User: The target is a hemerythrin-like domain-containing protein from Carboxydothermus, and the design is a 65-residue minibinder.

Target sequence: MANCTEVMVKEHELILRMLDILETGADKLSRGEFVPPEVFTGAVIFIREFADRFHHGKEEDVFFPALYEAGMPEENSPQELLNLEHKLGRRFVGRLDEAAEQYMDGDDGAIPAVVEAARDYVRLLRQHILKENEGLFPVAERLMSDSLKERVNQNYAEVERERFPEDTVLRFTQLVERFEHLLDIKKN

Starting design: MEKLKKLLKKLKKKLDKFFDKLEKLFSKNSKDENSEGFKKAVKILKRIFTGSLEEVDILEEILEE

Folding the sequences together gives this model.
Amino acid sequence: MANCTEVMVKEHELILRMLDILETGADKLSRGEFVPPEVFTGAVIFIREFADRFHHGKEEDVFFPALYEAGMPEENSPQELLNLEHKLGRRFVGRLDEAAEQYMDGDDGAIPAVVEAARDYVRLLRQHILKENEGLFPVAERLMSDSLKERVNQNYAEVERERFPEDTVLRFTQLVERFEHLLDIKKN
Amino acid sequence: MEKLKKLLKKLKKKLDKFFDKLEKLFSKNSKDENSEGFKKAVKILKRIFTGSLEEVDILEEILEE
């Protein structure tokens, strides 16, 4: 039968892998181990382009409006809270970007700021994804009609085609795999 | 940053009102089997979004990964 959340759950799986990379990198730095700065500057690119523009953009522009169309009340809604968390995440990424650039430029004095911003983002986004995967998405699947779910999936595809290269998921999957290998993160 | 954190905290407290409204909207409409699955999903949604520290077991399972 029709679904409206499978695509988004798969994207969450990739985001969670990047969160593991950030956590591992921050933990290594906090122990005094060397982590190539490219892990953090590349994570910023992943977060801004994939997690935010690509993924959260579809939530904000397609998925959340469809929930209101399906009859979910708008005031004080889970979607409002999730939108605020998107904004907070953008602030943490901004702090990470600034610190990661200083670290890339050779300023090891930036390492504590890299660690703090990375950990803040990881904690926020893990809870954010949990709320969606286990809370909001199951309600959405029962609330939306099959015809609305079909339109939502068509709108996801339209956003992807209009705003992003066709190989977006592949390129960011390859980035994640590179950093997992570089940090020696165990695979399933 | 501090303003966003305050707004999140405020909104989290107001979610009880949202769930009261949602439950009323859908309790008036049905007693069929499809509505029971929806009501269960809404209860889970409420638990996760309004979760106290006592509902930490779901988060702990995820954090153990």

How does the design sit?

Reply: It lays two helices against the target. The first runs from around the target's Leu88 to Pro73, making contact largely through leucines and Phe18. The second brings the binder's Phe38, Leu45, Ile48 and Phe49 against the target helix spanning Lys131 to Leu143. All structures and binding outcomes here are computed, with no experimental test. Each step is compared with the baseline, the best design so far.

User: What is the net effect on binding of I58M, in the second helix?

Reply: Essentially none is predicted, so the baseline stays. Ile58 rests on the target's Leu130, whereas the more flexible methionine lies against Arg123, and the binder's Ile62 picks up the target's Phe92. The exchange appears to be about even.

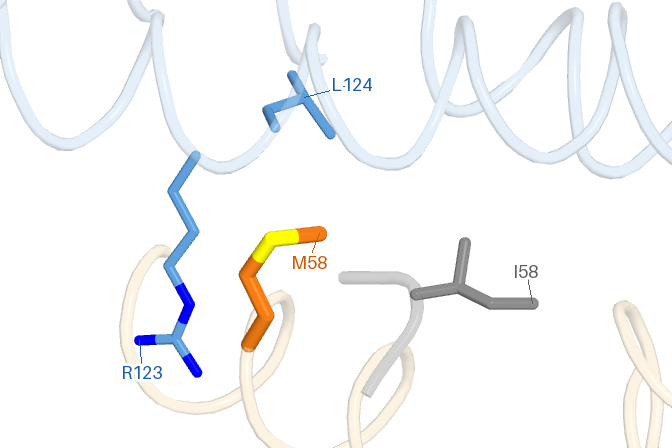
I58M near the target's Arg123 and Leu124, with the old binder overlaid on the new pose; close-ups show old side chains gray, new ones orange and target residues blue. Dashes in these pictures mark polar contacts in a single prediction; the description keeps to bonds found in a majority of the models.

User: Do F18E, F19H and L45N together leave binding intact?

Reply: No, they are predicted to impair it severely and are dropped. In the baseline, Phe18 covers the target's loop around Pro73 and Ser77, Phe19 grazes Pro78, and Leu45 sits on Gly135, Leu136 and Val139. The variant cannot be placed reliably, so its contacts are unknown. Putting polar or charged groups where nonpolar ones meet the target is plausibly costly, though no single replacement can be blamed.

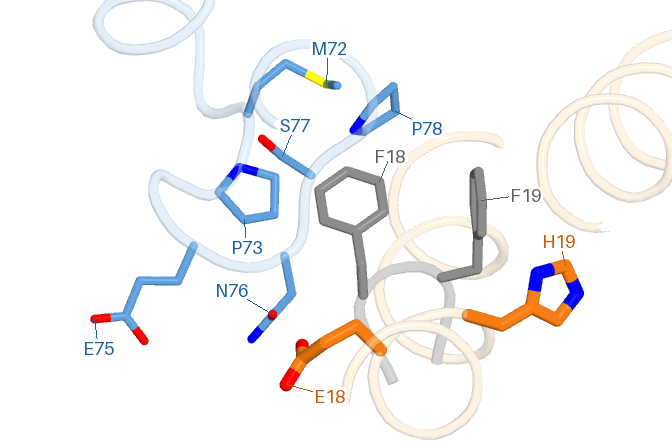
F18E and F19H beside the target's Met72, Pro73, Asn76, Ser77 and Pro78.

User: Is a variant with K14I, L22G and F38L going to bind worse?

Reply: Yes, the prediction is worse, and the baseline stands. Lys14 lies against the target's Asn76, Leu22 brushes Pro73, and Phe38 covers Val139, Arg142 and Leu143. Again there is no trustworthy pose. Leucine offers less surface than phenylalanine, and glycine tends to loosen a helix, but these are only possible causes.

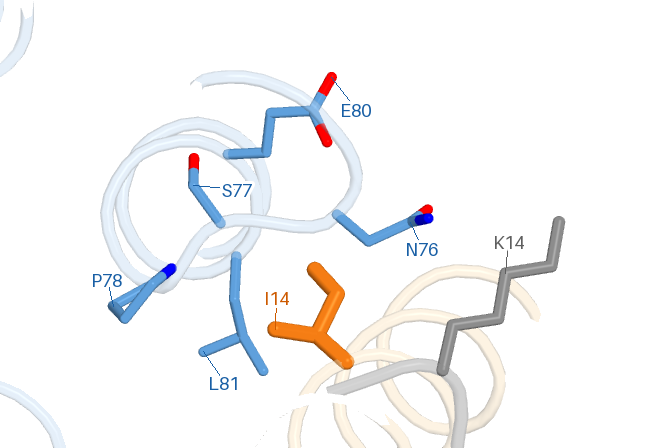
K14I near the target's Asn76, Glu80 and Leu81, with the variant overlaid on the earlier pose.

User: Would you expect L45M to help the binder engage the target?

Reply: Yes, it should help, and it enters the baseline. Met45 keeps leucine's contacts with the target's Gly135, Leu136 and Val139 and also reaches Pro78. A longer, unbranched nonpolar chain seems well suited to spanning that gap. Elsewhere, the binder's Val42 meets Val139, its Phe49 meets Leu136, and its Lys14 forms a salt bridge with Glu80.

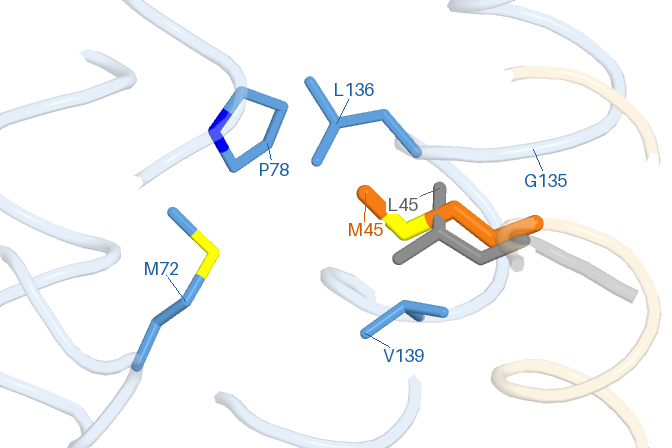
L45M among the target's Met72, Pro78, Gly135, Leu136 and Val139.

User: What does I48L do to binding overall?

Reply: The predicted effect is negligible, so it is not adopted at this step. Ile48 lies against the target's Lys131 and Glu134, and leucine keeps both while adding Leu130. Either isomer can apparently rest on the carbon stems of those charged side chains.

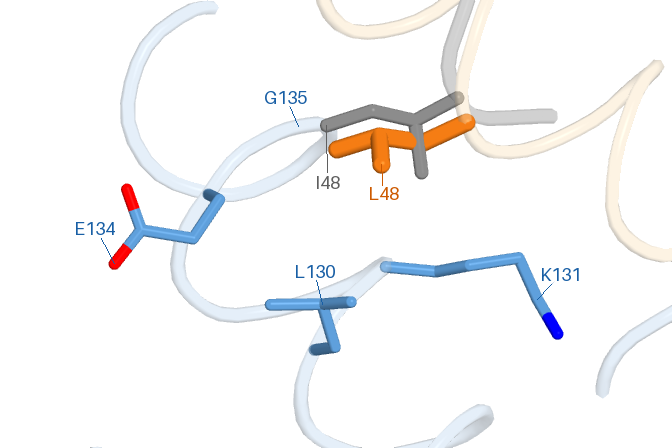
I48L beside the target's Leu130, Lys131, Glu134 and Gly135.

User: Does binding hold up with K14M, L22S and F38Y?

Reply: No, it is predicted to fall sharply, and the set is discarded. Met14 still touches the target's Asn76 but cannot form the salt bridge to Glu80. Ser22 loses leucine's light touch on Pro73, and Tyr38 lies on Arg142 and Leu143 but leaves Val139. The whole binder shifts, and its Phe49 comes off Leu136. Weaker nonpolar packing may be responsible, but the individual effects are inseparable.

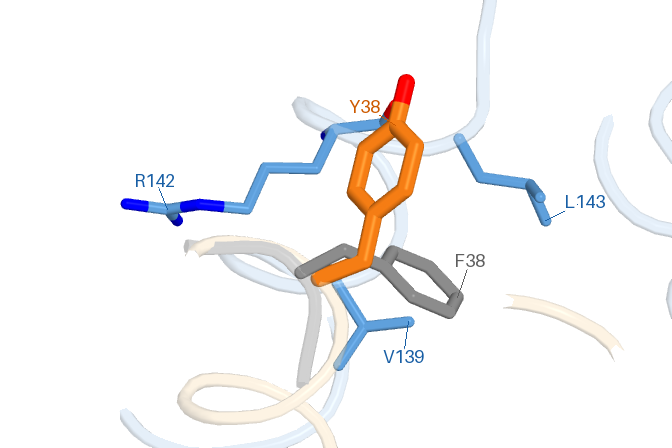
F38Y next to the target's Val139, Arg142 and Leu143.

User: Will A41L, V42W and L53M make it bind worse?

Reply: Yes, far worse by prediction, so none is kept. Ala41 and Val42 both sit on the target's Val139. Leu41 keeps Pro138 but trades Val139 for Arg142, Trp42 extends to Met72, and Met53 gives up leucine's contact with Leu81. The pose moves, taking the binder's Phe18 off Met72. One reading is that the added bulk crowds a close-fitting patch, though the loss at position 53 could also matter.

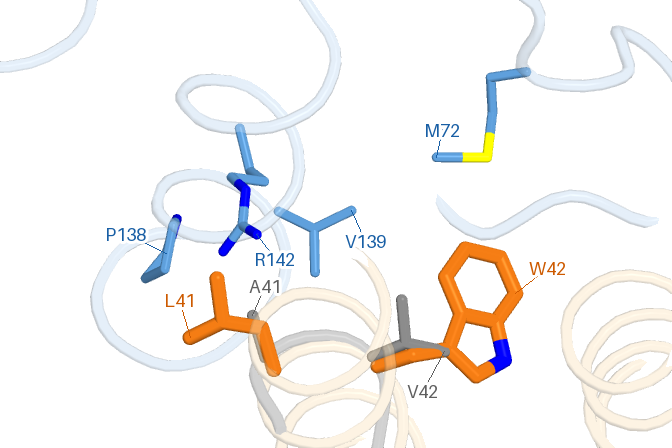
A41L and V42W near the target's Met72, Pro138, Val139 and Arg142.

User: Should I48L, E60M and L63A together help engagement?

Reply: Yes, a large improvement is predicted, and all three join the baseline. Glu60 and Leu63 have no stable contact with the target. Met60, in contrast, lies on the target's Leu84, while Ala63 sits against Phe92 and hydrogen-bonds through its backbone to Arg95. Leu48 keeps Glu134 but leaves Lys131.

Since I48L alone changes little, the gain probably comes from the other two, although their shares are unknown. Methionine suits a leucine neighbor better than glutamate does, and alanine may let the helix end approach more closely. The binder's Lys14 loses its salt bridge, so that pairing looks dispensable.

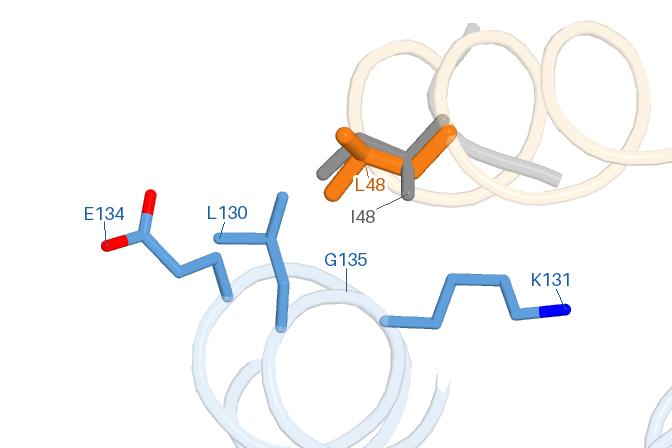
I48L alongside the target's Leu130, Lys131, Glu134 and Gly135.

User: What is the net effect of L25V, in the first helix?

Reply: No real change is predicted, and the baseline keeps leucine. Leu25 only skims the target's Gly71 and Leu143, and valine still skims Leu143. There seems to be little to lose by shortening it.

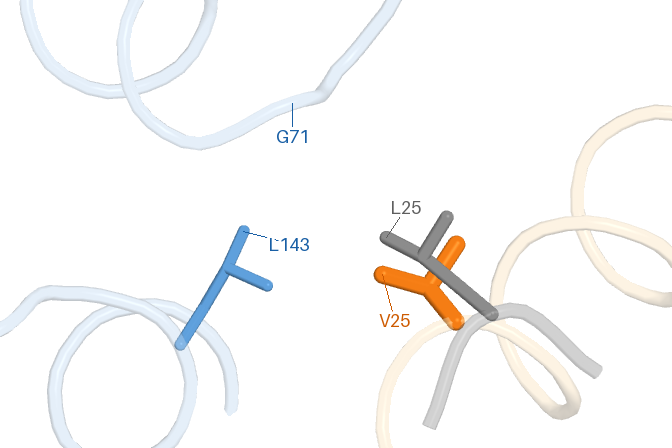
L25V near the target's Gly71 and Leu143.

User: Do D32K, E33G and E64D leave binding intact?

Reply: Yes, predicted binding is essentially untouched, and the baseline is too. Positions 32 and 33, where the loop enters the second helix, make no lasting target contact before or after. Asp64 grazes the target's Arg95 just as Glu64 does. Their peripheral placement probably explains the tolerance.

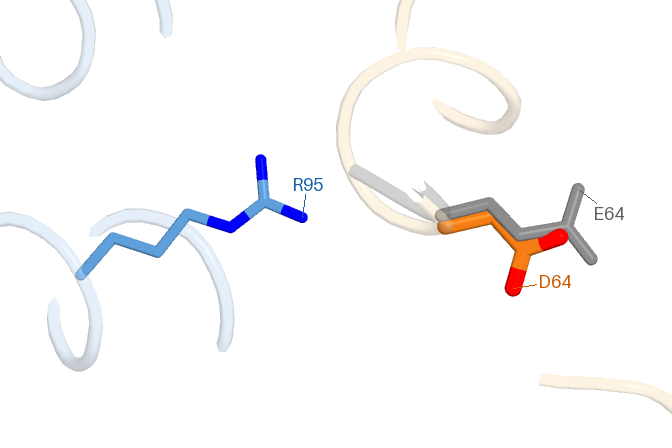
E64D beside the target's Arg95.

User: Is the L59I variant going to bind worse?

Reply: Yes, it is predicted to bind much worse, so Leu59 stays. Leucine nestles against the target's Phe92, Arg123 and Leu124, while isoleucine holds none of them steadily. Contacts in the first helix change too, with Leu4 leaving the target's Leu84. Isoleucine branches nearer the backbone, which probably spoils the fit despite its equal size and similar hydrophobicity.

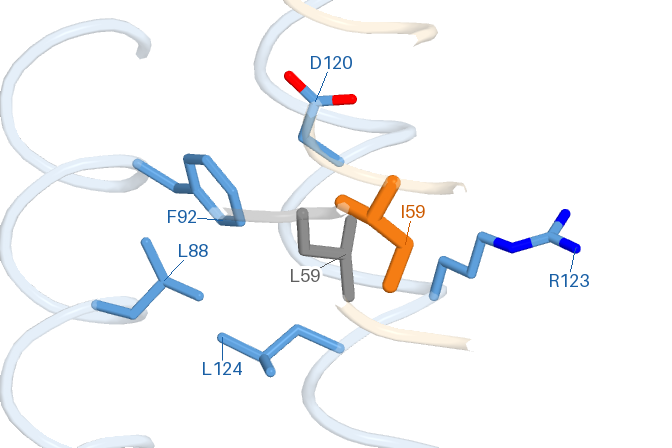
L59I among the target's Leu88, Phe92, Asp120, Arg123 and Leu124.

User: Would you expect L11F, L53V and A63L to help?

Reply: No, they should hinder engagement greatly and are set aside. Phe11 adds the target's Ser77 and Pro78 to leucine's contacts with Asn76, Glu80 and Leu81. Val53 hardly reaches Leu81, where Leu53 sits firmly. Leu63 lies on Arg91, Phe92 and Arg95 but lacks Ala63's backbone hydrogen bond. The binder's Leu7 and Leu15 also lose contacts, so the larger side chains may gain their new neighbors at the expense of the surrounding fit.

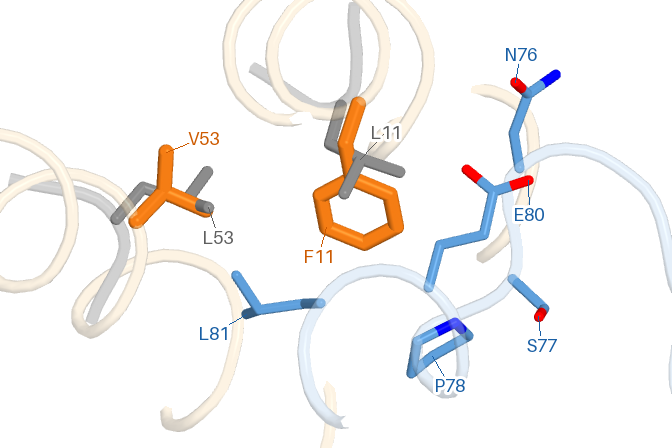
L11F and L53V near the target's Asn76, Pro78, Glu80 and Leu81.

User: How does V56L affect binding on balance?

Reply: It is predicted to make little difference, so valine remains. Leu56 keeps valine's contacts with the target's Leu81 and Glu85 and adds Leu84. Meanwhile the binder's Phe49 gains Leu81 but loses Leu136. The extra carbon seems to fit without clear benefit.

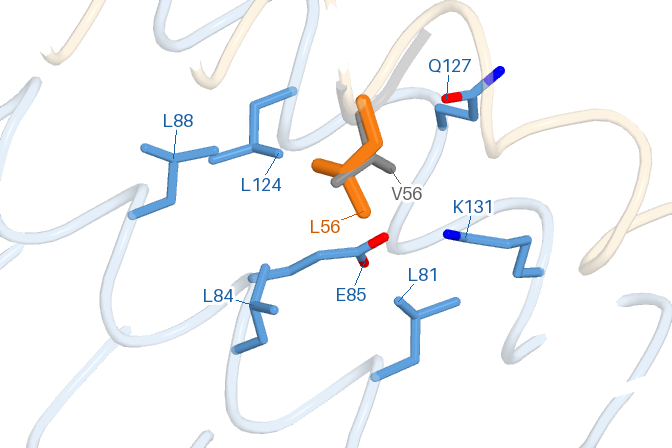
V56L among the target's Leu81, Leu84, Glu85 and their neighbors.

User: Does binding survive L11M, V42A and I62A unharmed?

Reply: No, it is predicted to weaken, and they are not carried forward. Met11 only brushes the target's Asn76, Glu80 and Leu81, where leucine makes firm contact. Ala42 scarcely reaches valine's partner, Val139. Ala62 keeps the backbone hydrogen bond to Arg95 but loses isoleucine's contact with Phe92. Packing thins at each site, and any of them could contribute.

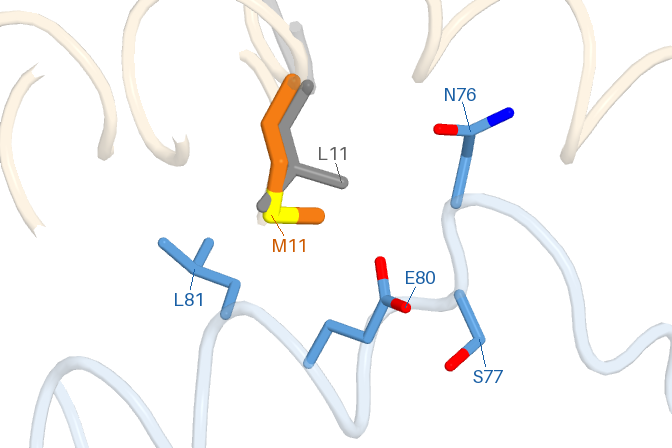
L11M beside the target's Asn76, Ser77, Glu80 and Leu81.

User: Will I44K bind the target worse?

Reply: No, about equally in the prediction, and the baseline is unchanged. Ile44 only grazes the target's Glu134, while lysine forms a salt bridge with it. Such a pair may gain little because both charges already interact well with water.

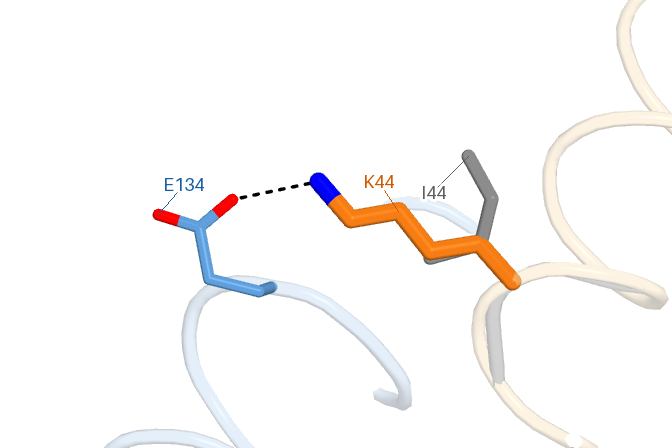
I44K next to the target's Glu134.

User: Which design comes out best?

Reply: The one carrying L45M, I48L, E60M and L63A. It is predicted to bind far better than the start, with a confidently modeled interface.

Final design: MEKLKKLLKKLKKKLDKFFDKLEKLFSKNSKDENSEGFKKAVKIMKRLFTGSLEEVDILMEIAEE

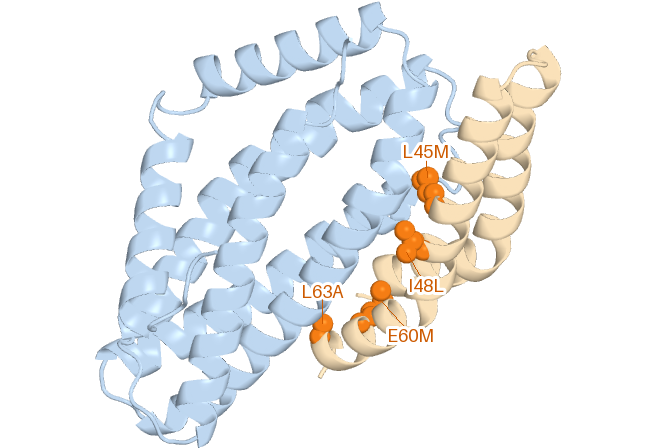
The final complex, with the target pale blue, the binder pale orange and side chains that differ from the start as orange spheres.

User: What does this target want from a binder?

Reply: The predictions favor closely fitted nonpolar side chains along both helices. The clearest evidence is for methionine at binder position 45, spanning the target's Pro78, Leu136 and Val139, and leucine at 59, against Phe92 and Leu124. Met60 on the target's Leu84 and a small Ala63 beside Phe92 and Arg95 are favored as a pair.

Grouped replacements give weaker support for keeping the binder's Phe18 on the loop around Pro73, Leu11 and Leu53 on Leu81, Ile62 on Phe92, and Phe38, Ala41 and Val42 around Val139. Phe49 also sits in the modeled interface, but is never varied. Binder positions 25, 32, 33, 44, 48, 56, 58 and 64 tolerate the alternatives tried.

The predictions argue against isoleucine at 59 and, less certainly, against polar groups at 18 and 45 or extra bulk at 41 and 42. An added contact or salt bridge does not by itself bring better predicted binding.